A tryptophan, the only one in this bacterial molybdopterin synthase catalytic subunit, sits on an exposed strand flanked by highly charged helices, and that is the site this nanobody covers. Everything I say about its structures and binding comes from computed predictions, with nothing measured.

Target: MRPSVDELLSRVKARSNPENLGMVLVHNGVVRATSRNGSTVRGMKLSVNRERLRELIKETESRSGIEAVEIWINEGELSVGDDIMVVVVAGRFRSDVLPAFEELISKIKREVVVEEEV

Starting nanobody: EVQLVESGGGLVQPGRSLTLSCAASGFTDDPIEMGWYRQAPGKQRELVAAIKSDKINYADSVKGRFTISRDNAKNSIYLQMNSLRPEDTALYYCAAVTYDEYRTYQYWGQGTQVTVSS

A model of the two together, with the target as the first chain:
Amino acid sequence: MRPSVDELLSRVKARSNPENLGMVLVHNGVVRATSRNGSTVRGMKLSVNRERLRELIKETESRSGIEAVEIWINEGELSVGDDIMVVVVAGRFRSDVLPAFEELISKIKREVVVEEEV
Amino acid sequence: EVQLVESGGGLVQPGRSLTLSCAASGFTDDPIEMGWYRQAPGKQRELVAAIKSDKINYADSVKGRFTISRDNAKNSIYLQMNSLRPEDTALYYCAAVTYDEYRTYQYWGQGTQVTVSS
């Protein structure tokens, strides 16, 4: 079941030292009706490399200026409009959080999930 | 069943030491993060110390006095509390963050009371 964004925000704030908590970013992936090349998409089969995801969470939390990461990934068979994932990254400055966030999302898409569009 | 069991709390005089222990069991995967939080009467629960991958994060109020350590083989953490002050009086909670099934989860123990008074 998809967690609420408010729940995840509350959790990352509670997990953070207030002195180092200046920004929280949220990514919510959604199944589009079109592929990257414009073809029609009817759904998606999503599988997750759980071991790699655990490593990425640890790597991201180890970065300077990052306080906490919360993640939900909707493994299974998805329909158009379904949520793919929610990824939350909390940290100190925009200059710390934005690069870490972009890199984490990129690595999740490249190394963690397999998206089989139908 | 996931369990976090704290022990080691008690009544001590200012300037003395205590060691808190937290044993974690029932997790499908090893916790990504473990830590200690505390709540004094009438106050919000606050982070005391947490191990996040290879980083250790301490509240400013306890730096230099408290030391967190982790035994990965036992999924246990410890909090060595030195030079205790009356303001350290609180209910101390162990917490763990896991990635289980589809999301990150946070679990809490029941707490162990630490009272510092003359």

Numbering runs sequentially along each chain, without an antibody scheme. The binder's CDR3 lies along that strand, with Tyr102 and Thr104 pairing backbone to backbone with target Ile73 and Ile71. Between them, binder Arg103 rests on the tryptophan, Trp72, and forms a salt bridge with target Glu7. CDR1 meets the helix carrying target Arg54 and Lys58, while the CDR2 lysines, Lys52 and Lys55, hydrogen-bond to the target's backbone. All mutations are in the binder, and each mutant is compared with its parent, the best design so far.

With Glu101Pro and Tyr105Arg in CDR3, predicted binding stays about level with the parent. Proline leans on target Arg50 where glutamate has a backbone hydrogen bond, and either residue at 105 only grazes target Arg11. Elsewhere, binder Tyr102 gains a hydrogen bond to target Glu75 and binder Ile32 loses touch with target Ile57. These trades may cancel, and neither mutation is kept.

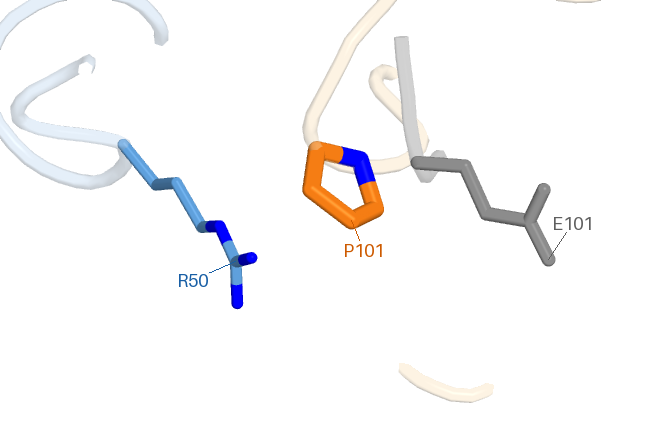
Glu101Pro beside target Arg50, with the old side chain gray, the new one orange and target residues blue. Throughout, dashed lines are the polar contacts of just the one model drawn; a bond that most other predictions lack is treated as absent in the text.

Binding after Val97Trp, Glu101Asp and Tyr105Trp, all in CDR3, is predicted to be weaker. The mutant has no reliable pose, so I can reason only from the parent, which stays. There, Val97 fits against target Arg15, and a tryptophan may be too bulky for that spot.

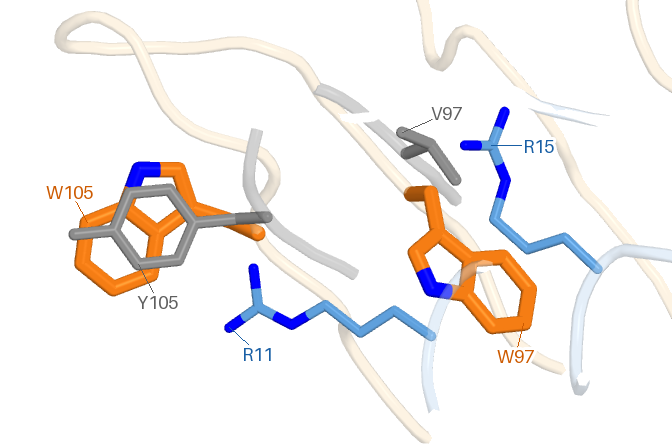
Val97Trp and Tyr105Trp with target Arg11 and Arg15.

In silico, Glu101Val with Arg103Leu should lower affinity, so the pair is dropped. The new contacts are uncertain, but leucine cannot reproduce arginine's salt bridge to target Glu7 and has less reach toward Pro3 and Trp72. That is a plausible cost, though the valine may contribute.

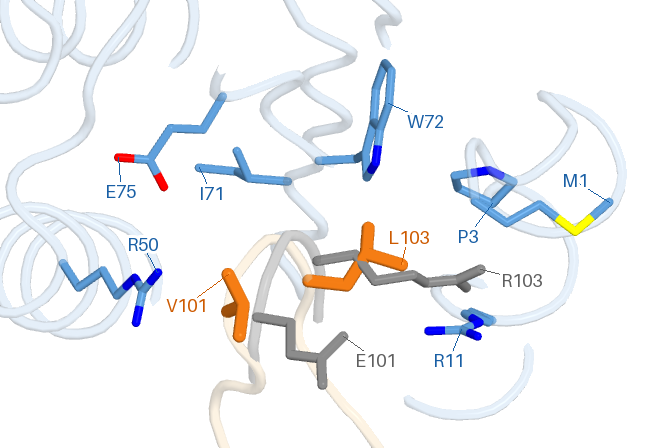
Arg103Leu and Glu101Val among target Pro3, Arg11, Arg50 and Trp72.

In the Ser53Gln and Tyr99Trp mutant, the modelled hold on the target is weaker, and the parent remains. Ser53 in CDR2 sits against target Lys58, while Tyr99 in CDR3 lies on the same helix at Arg50, Leu53 and Arg54. Both replacements are larger, so I suspect crowding, but there is no dependable structure to check.

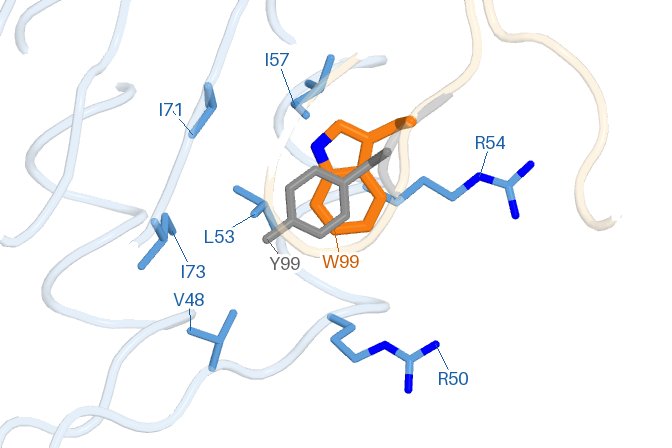
Tyr99Trp near target Arg50, Leu53, Arg54 and Ile57.

With Ile32Met, Lys52Tyr and Lys55Ser, predicted binding deteriorates relative to the parent, and none is kept. Ile32 in CDR1 normally touches target Ile57 and Lys58. Lys52 bonds to the backbone of target Arg15 and Glu67, and Lys55 to that of Glu61 and Arg63. Long, positive donors seem suited to this largely acidic patch, although where their replacements would sit is unresolved.

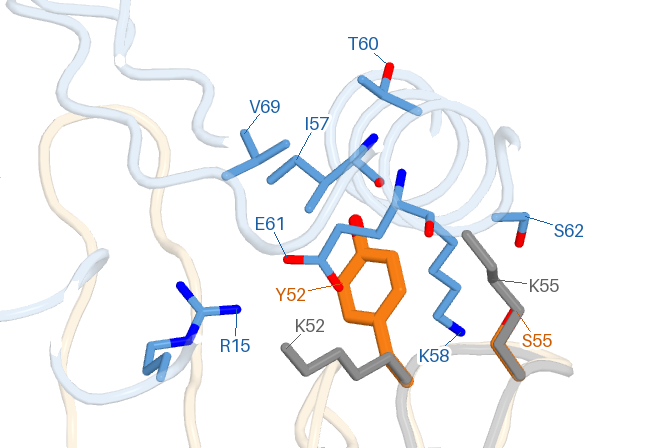
Lys52Tyr and Lys55Ser, laid onto the parent's pose, near target Arg15, Glu61 and Ser62.

Computed binding after Asn57Gly, Tyr99Thr and Glu101Leu is weaker, with no convincing placement, so this set is also discarded. Glycine removes the CDR2 amide that hydrogen-bonds to target Glu67, and threonine offers the target helix much less surface than the tyrosine ring. Either loss could matter.

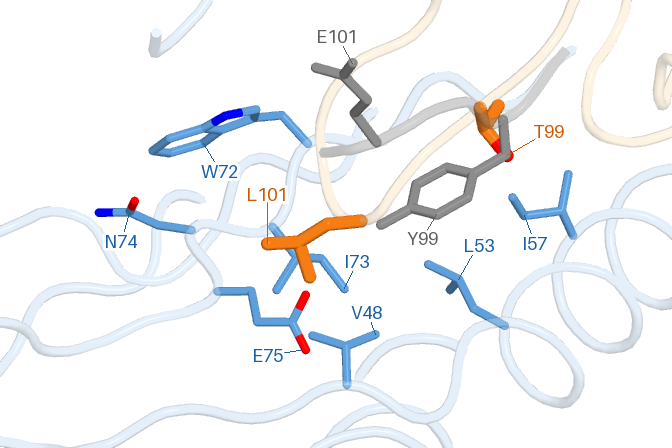
Tyr99Thr and Glu101Leu, laid onto the parent's pose, near target Leu53, Ile73 and Glu75.

In silico, Ser53Thr with Glu101Pro should raise affinity, and this mutant becomes the parent. Pro101 now both rests against target Arg50 and keeps the backbone hydrogen bond to it. Thr53 only brushes target Lys58 and Ser62, while binder Ile32 loses target Ile57 and binder Lys52 loses its bond to target Arg15. The contacts hardly explain the gain. Proline may stiffen CDR3, but it brings no net benefit alongside Tyr105Arg, so I credit the pair.

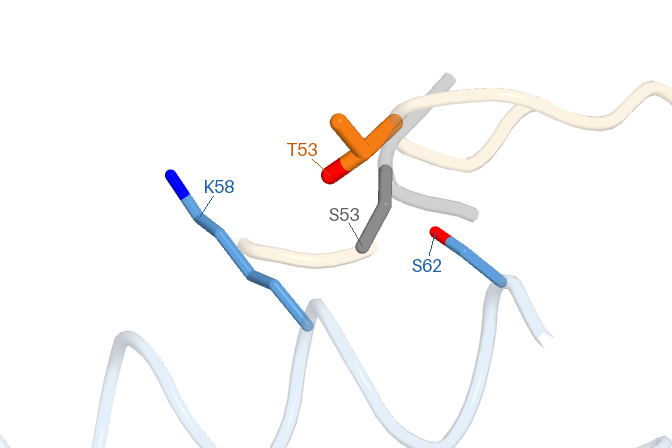
Ser53Thr beside target Lys58 and Ser62.

In the mutant carrying Tyr102Lys, Thr104Gln and Gln106Asp, the predicted hold is far weaker, and the parent stands. No trustworthy complex emerges. In the parent, Tyr102 hydrogen-bonds to target Glu75 and Gln106 touches target Arg15, while Thr104 bonds to target Glu70, Arg11 and the Ile71 backbone. Threonine favors strand geometry and holds its hydroxyl close to the main chain, an arrangement glutamine probably cannot copy.

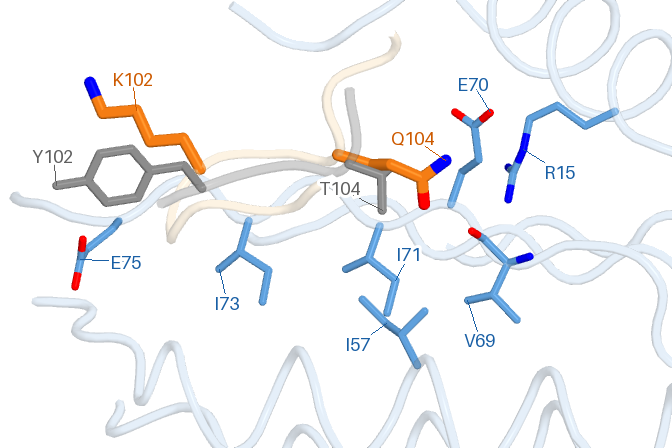
Thr104Gln and Tyr102Lys along target Glu70, Ile71, Ile73 and Glu75.

With Asp29Phe and Tyr102Pro, predicted binding improves greatly over the parent, and both are carried forward. In CDR1, aspartate touches only target Arg54, whereas phenylalanine covers Arg50 as well, and aromatic rings generally sit well against arginine. Pro102 gives up the contacts with target Glu75 but settles on Trp72 and preserves the backbone bond to Ile73. Contact with target Ile57 also passes from binder Tyr99 to Ile32. Proline suits an aromatic face and may preorganize the loop, though the two mutations' shares cannot be separated.

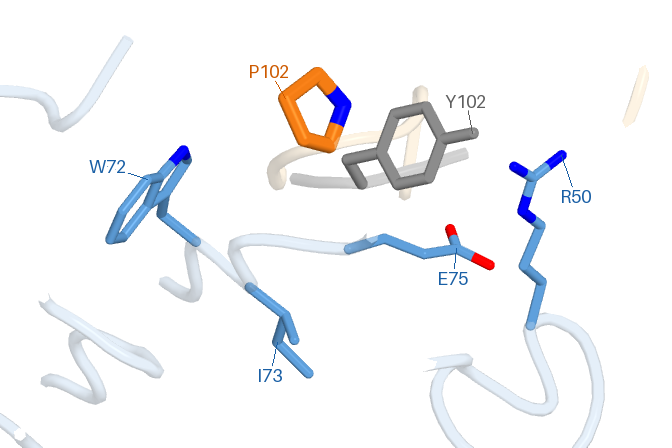
Tyr102Pro with target Arg50, Trp72, Ile73 and Glu75.

Binding after Lys55Arg, Tyr99Arg and Arg103Tyr is expected to be much weaker, so the new parent is retained. Lacking a credible pose, I would point to charge: Arg99 puts a cation where tyrosine lies against target Arg50 and Leu53, and Tyr103 forfeits the salt bridge to target Glu7. Arg55 may also fit the target's backbone less neatly than lysine.

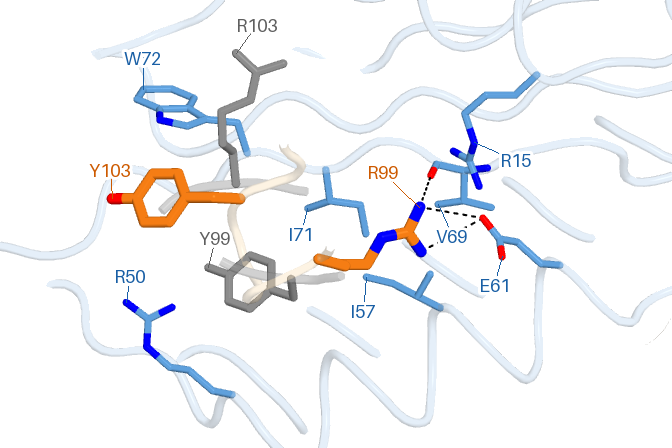
Arg103Tyr and Tyr99Arg with target Arg15, Arg50, Ile57 and Trp72.

In silico, Arg103Asn with Gln106Trp should lower affinity sharply, and neither is adopted. The binder's position is uncertain, but asparagine is neutral and probably too short to span target Glu7 and Trp72. Gln106 only skims target Arg11 and Arg15 in the parent, so there is no obvious pocket for a tryptophan.

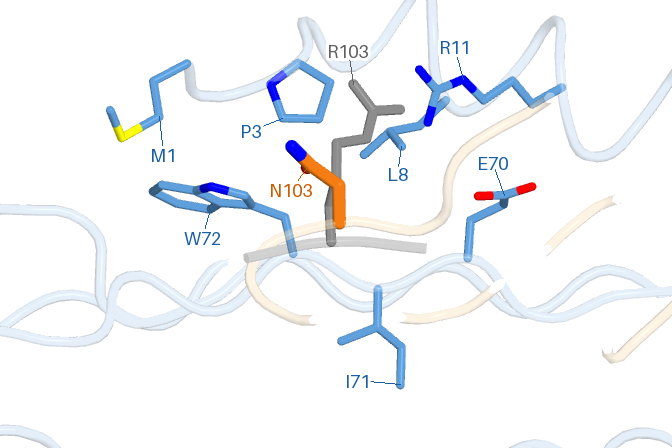
Arg103Asn among target Pro3, Arg11, Glu70 and Trp72.

In the Lys52Gln, Tyr99Phe and Arg103Thr mutant, the computed hold is far weaker, and the parent stays. Here the nanobody docks differently. Position 52 loses its bond to the target Glu67 backbone and position 99 leaves target Arg50 and Leu53, with neither finding a stable partner. Thr103 lands on target Leu53, Ile71 and Ile73, away from Glu7 and Trp72. The original residues may together help fix the orientation.

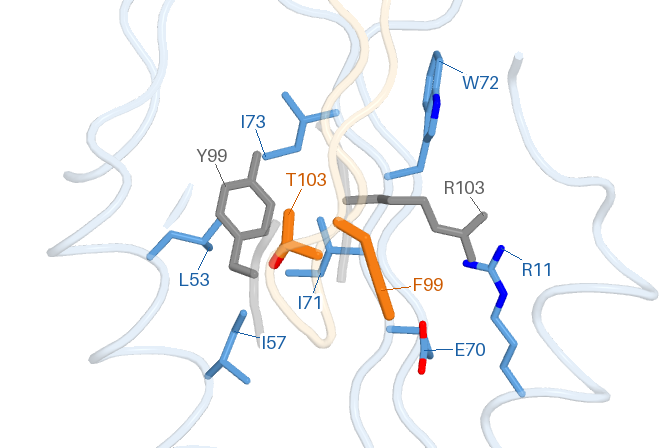
Arg103Thr and Tyr99Phe with target Leu53, Ile71, Trp72 and Ile73.

With Glu33Tyr and Pro101Tyr, predicted binding falls far below the parent's, and both are discarded. Glu33 in CDR1 sits near the like-charged target Glu61 but also forms a salt bridge with Arg15, so tyrosine removes an attraction along with a repulsion. Replacing Pro101, which rests on target Arg50, probably loosens CDR3 too. No clear binding mode is available to confirm either idea.

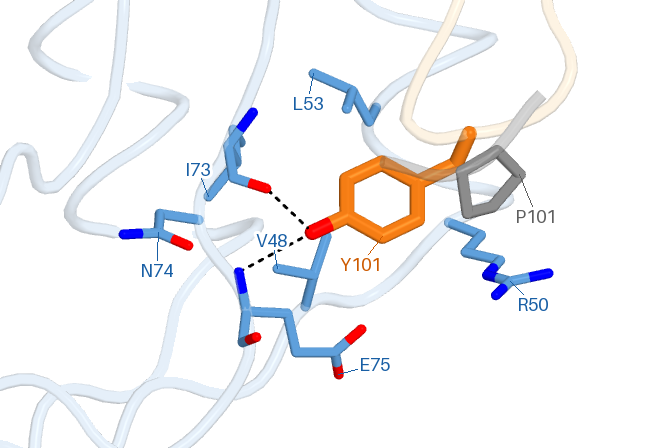
Pro101Tyr near target Val48, Arg50, Leu53 and Ile73.

Modelled binding after Thr53Ser and Pro102Ile is much weaker, leaving the parent in place. Serine removes a methyl group next to target Lys58. Isoleucine is hydrophobic but lacks the backbone-locking ring that lies on target Trp72. The pose is unreliable, so I take this only as a hint that position 102 needs more than a greasy side chain.

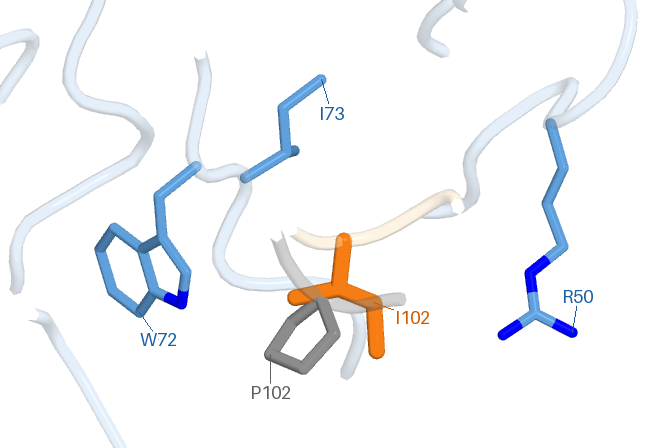
Pro102Ile beside target Arg50, Trp72 and Ile73.

In silico, Phe29Met, Val97Ala and Arg103Lys should cut affinity heavily, so they go no further. These look conservative, yet no firm pose survives them. Methionine removes the ring from target Arg50 and Arg54, alanine offers less to Arg15, and lysine keeps the charge for Glu7 but lacks arginine's flat guanidinium group beside Trp72. Several small packing losses may add up.

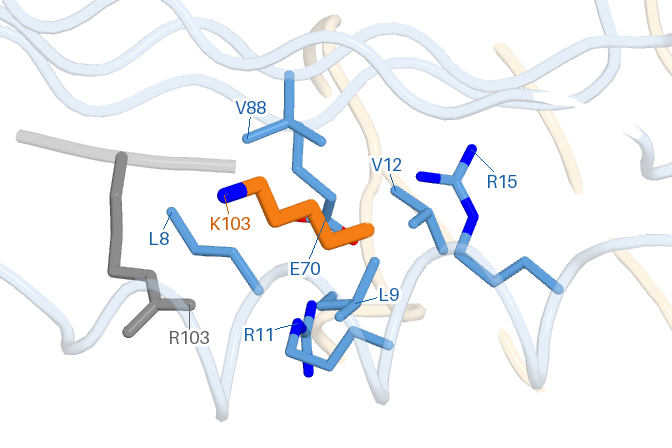
Arg103Lys, laid onto the parent's pose, near target Leu8, Arg11, Arg15 and Glu70.

In the Tyr58Val and Pro102Ser mutant, the predicted hold is much weaker, and the parent continues. Tyr58 in CDR2 bonds to target Asn17 through its backbone, which valine could do in principle. Serine would give target Trp72 less surface than proline and leave the loop more flexible. With the placement in doubt, an effect of valine on CDR2 shape remains possible too.

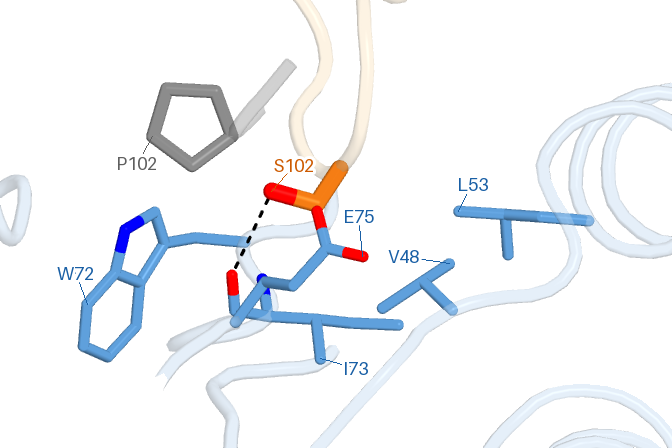
Pro102Ser near target Trp72, Ile73 and Glu75.

With Glu33Arg, Lys52Ser and Pro101Glu, computed binding deteriorates severely, and the set is rejected. The complex is poorly defined, but in the parent's geometry Arg33 would face target Arg15, turning a salt bridge into repulsion. Ser52 is probably too short to reach the target Glu67 backbone, and Glu101 gives up the proline ring against target Arg50.

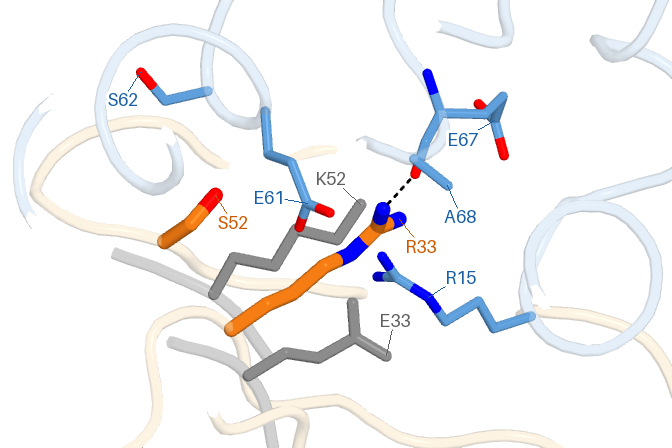
Glu33Arg and Lys52Ser with target Arg15, Glu61 and Glu67.

Binding after Asp54Gly, Ile56Leu and Tyr105Ile is predicted to be stronger, and all three enter the parent. Positions 54 and 56 in CDR2 make no consistent target contact before or after, and 105 still only grazes target Arg11, so the effect looks indirect. Binder Asn57 gains hydrogen bonds to target Asn17 and Glu67, and binder Thr53 settles against target Ser62. In exchange, binder Phe29 leaves target Arg50 and binder Asp30 loses its backbone bond to target Arg54. Glycine may let CDR2 seat more comfortably, but nothing isolates it.

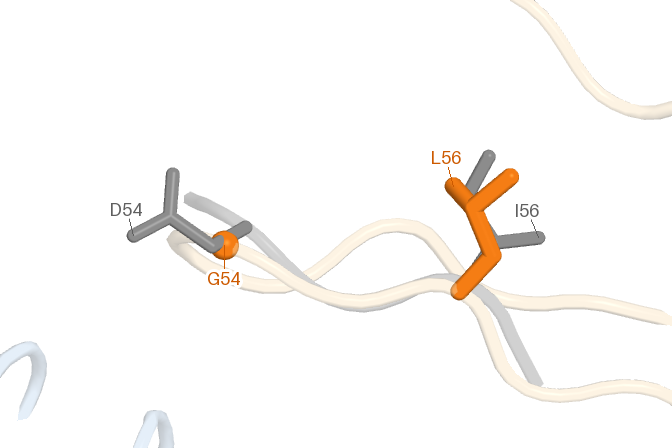
Asp54Gly and Ile56Leu, with no target residue close enough to draw.

In silico, Asn57Arg with Pro102Ser should lower affinity greatly, so the parent is kept. Arg57 trades the bonds to target Asn17 and Glu67 for bonds to the Ala14 and Arg15 backbone. Binder Lys52 ends up near the like-charged target Arg15, and binder Thr53, Tyr58 and Asp60 lose contacts, although CDR1 recovers its earlier ones. Ser102 keeps the backbone bond to target Ile73 but no longer covers Trp72, a loss that could contribute in both mutants carrying this serine.

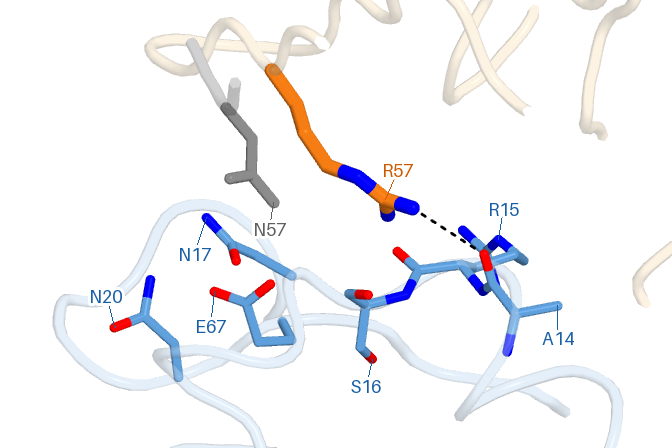
Asn57Arg among target Ala14, Arg15, Ser16, Asn17 and Glu67.

The best design overall carries Asp29Phe, Ser53Thr, Asp54Gly, Ile56Leu, Glu101Pro, Tyr102Pro and Tyr105Ile. It is predicted to bind far better than the start, with a confidently modelled interface.

Final nanobody: EVQLVESGGGLVQPGRSLTLSCAASGFTFDPIEMGWYRQAPGKQRELVAAIKTGKLNYADSVKGRFTISRDNAKNSIYLQMNSLRPEDTALYYCAAVTYDPPRTIQYWGQGTQVTVSS

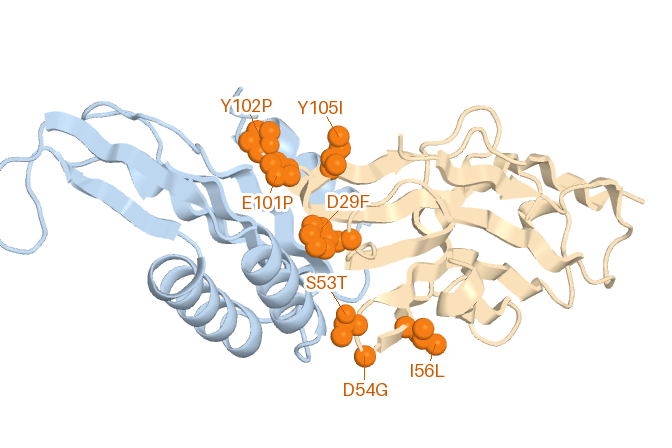
The whole final complex, with the target pale blue, the binder pale orange and side chains that differ from the start as orange spheres.

What the predictions favor on this target is a CDR3 that pairs with the backbone on either side of Trp72 and has the shape to stay there. That means binder prolines at 101 and 102 against target Arg50 and Trp72, an arginine at 103 that spans target Trp72 and Glu7, and a threonine at 104 for target Glu70 and Ile71. On the neighboring helix, they favor aromatic rings, binder Phe29 and Tyr99, lying against the target's arginines.

The rest of the favored interface is mostly polar. Binder Glu33 pairs with target Arg15, lysines at 52 and 55 donate hydrogen bonds to the target's backbone, and binder Asn57 bridges target Asn17 and Glu67. The lightly engaged binder positions 53 and 105, and the noncontacting 54 and 56, leave room for tuning.

I would avoid reversing the charge at 33, enlarging 57 or 104, or giving up the prolines. Every mutant that replaces Tyr99 or Arg103 is also predicted to bind worse, even with phenylalanine or lysine as the respective stand-in. Those mutations always come with others, so the case for any single position is an inference from the pattern and the contacts.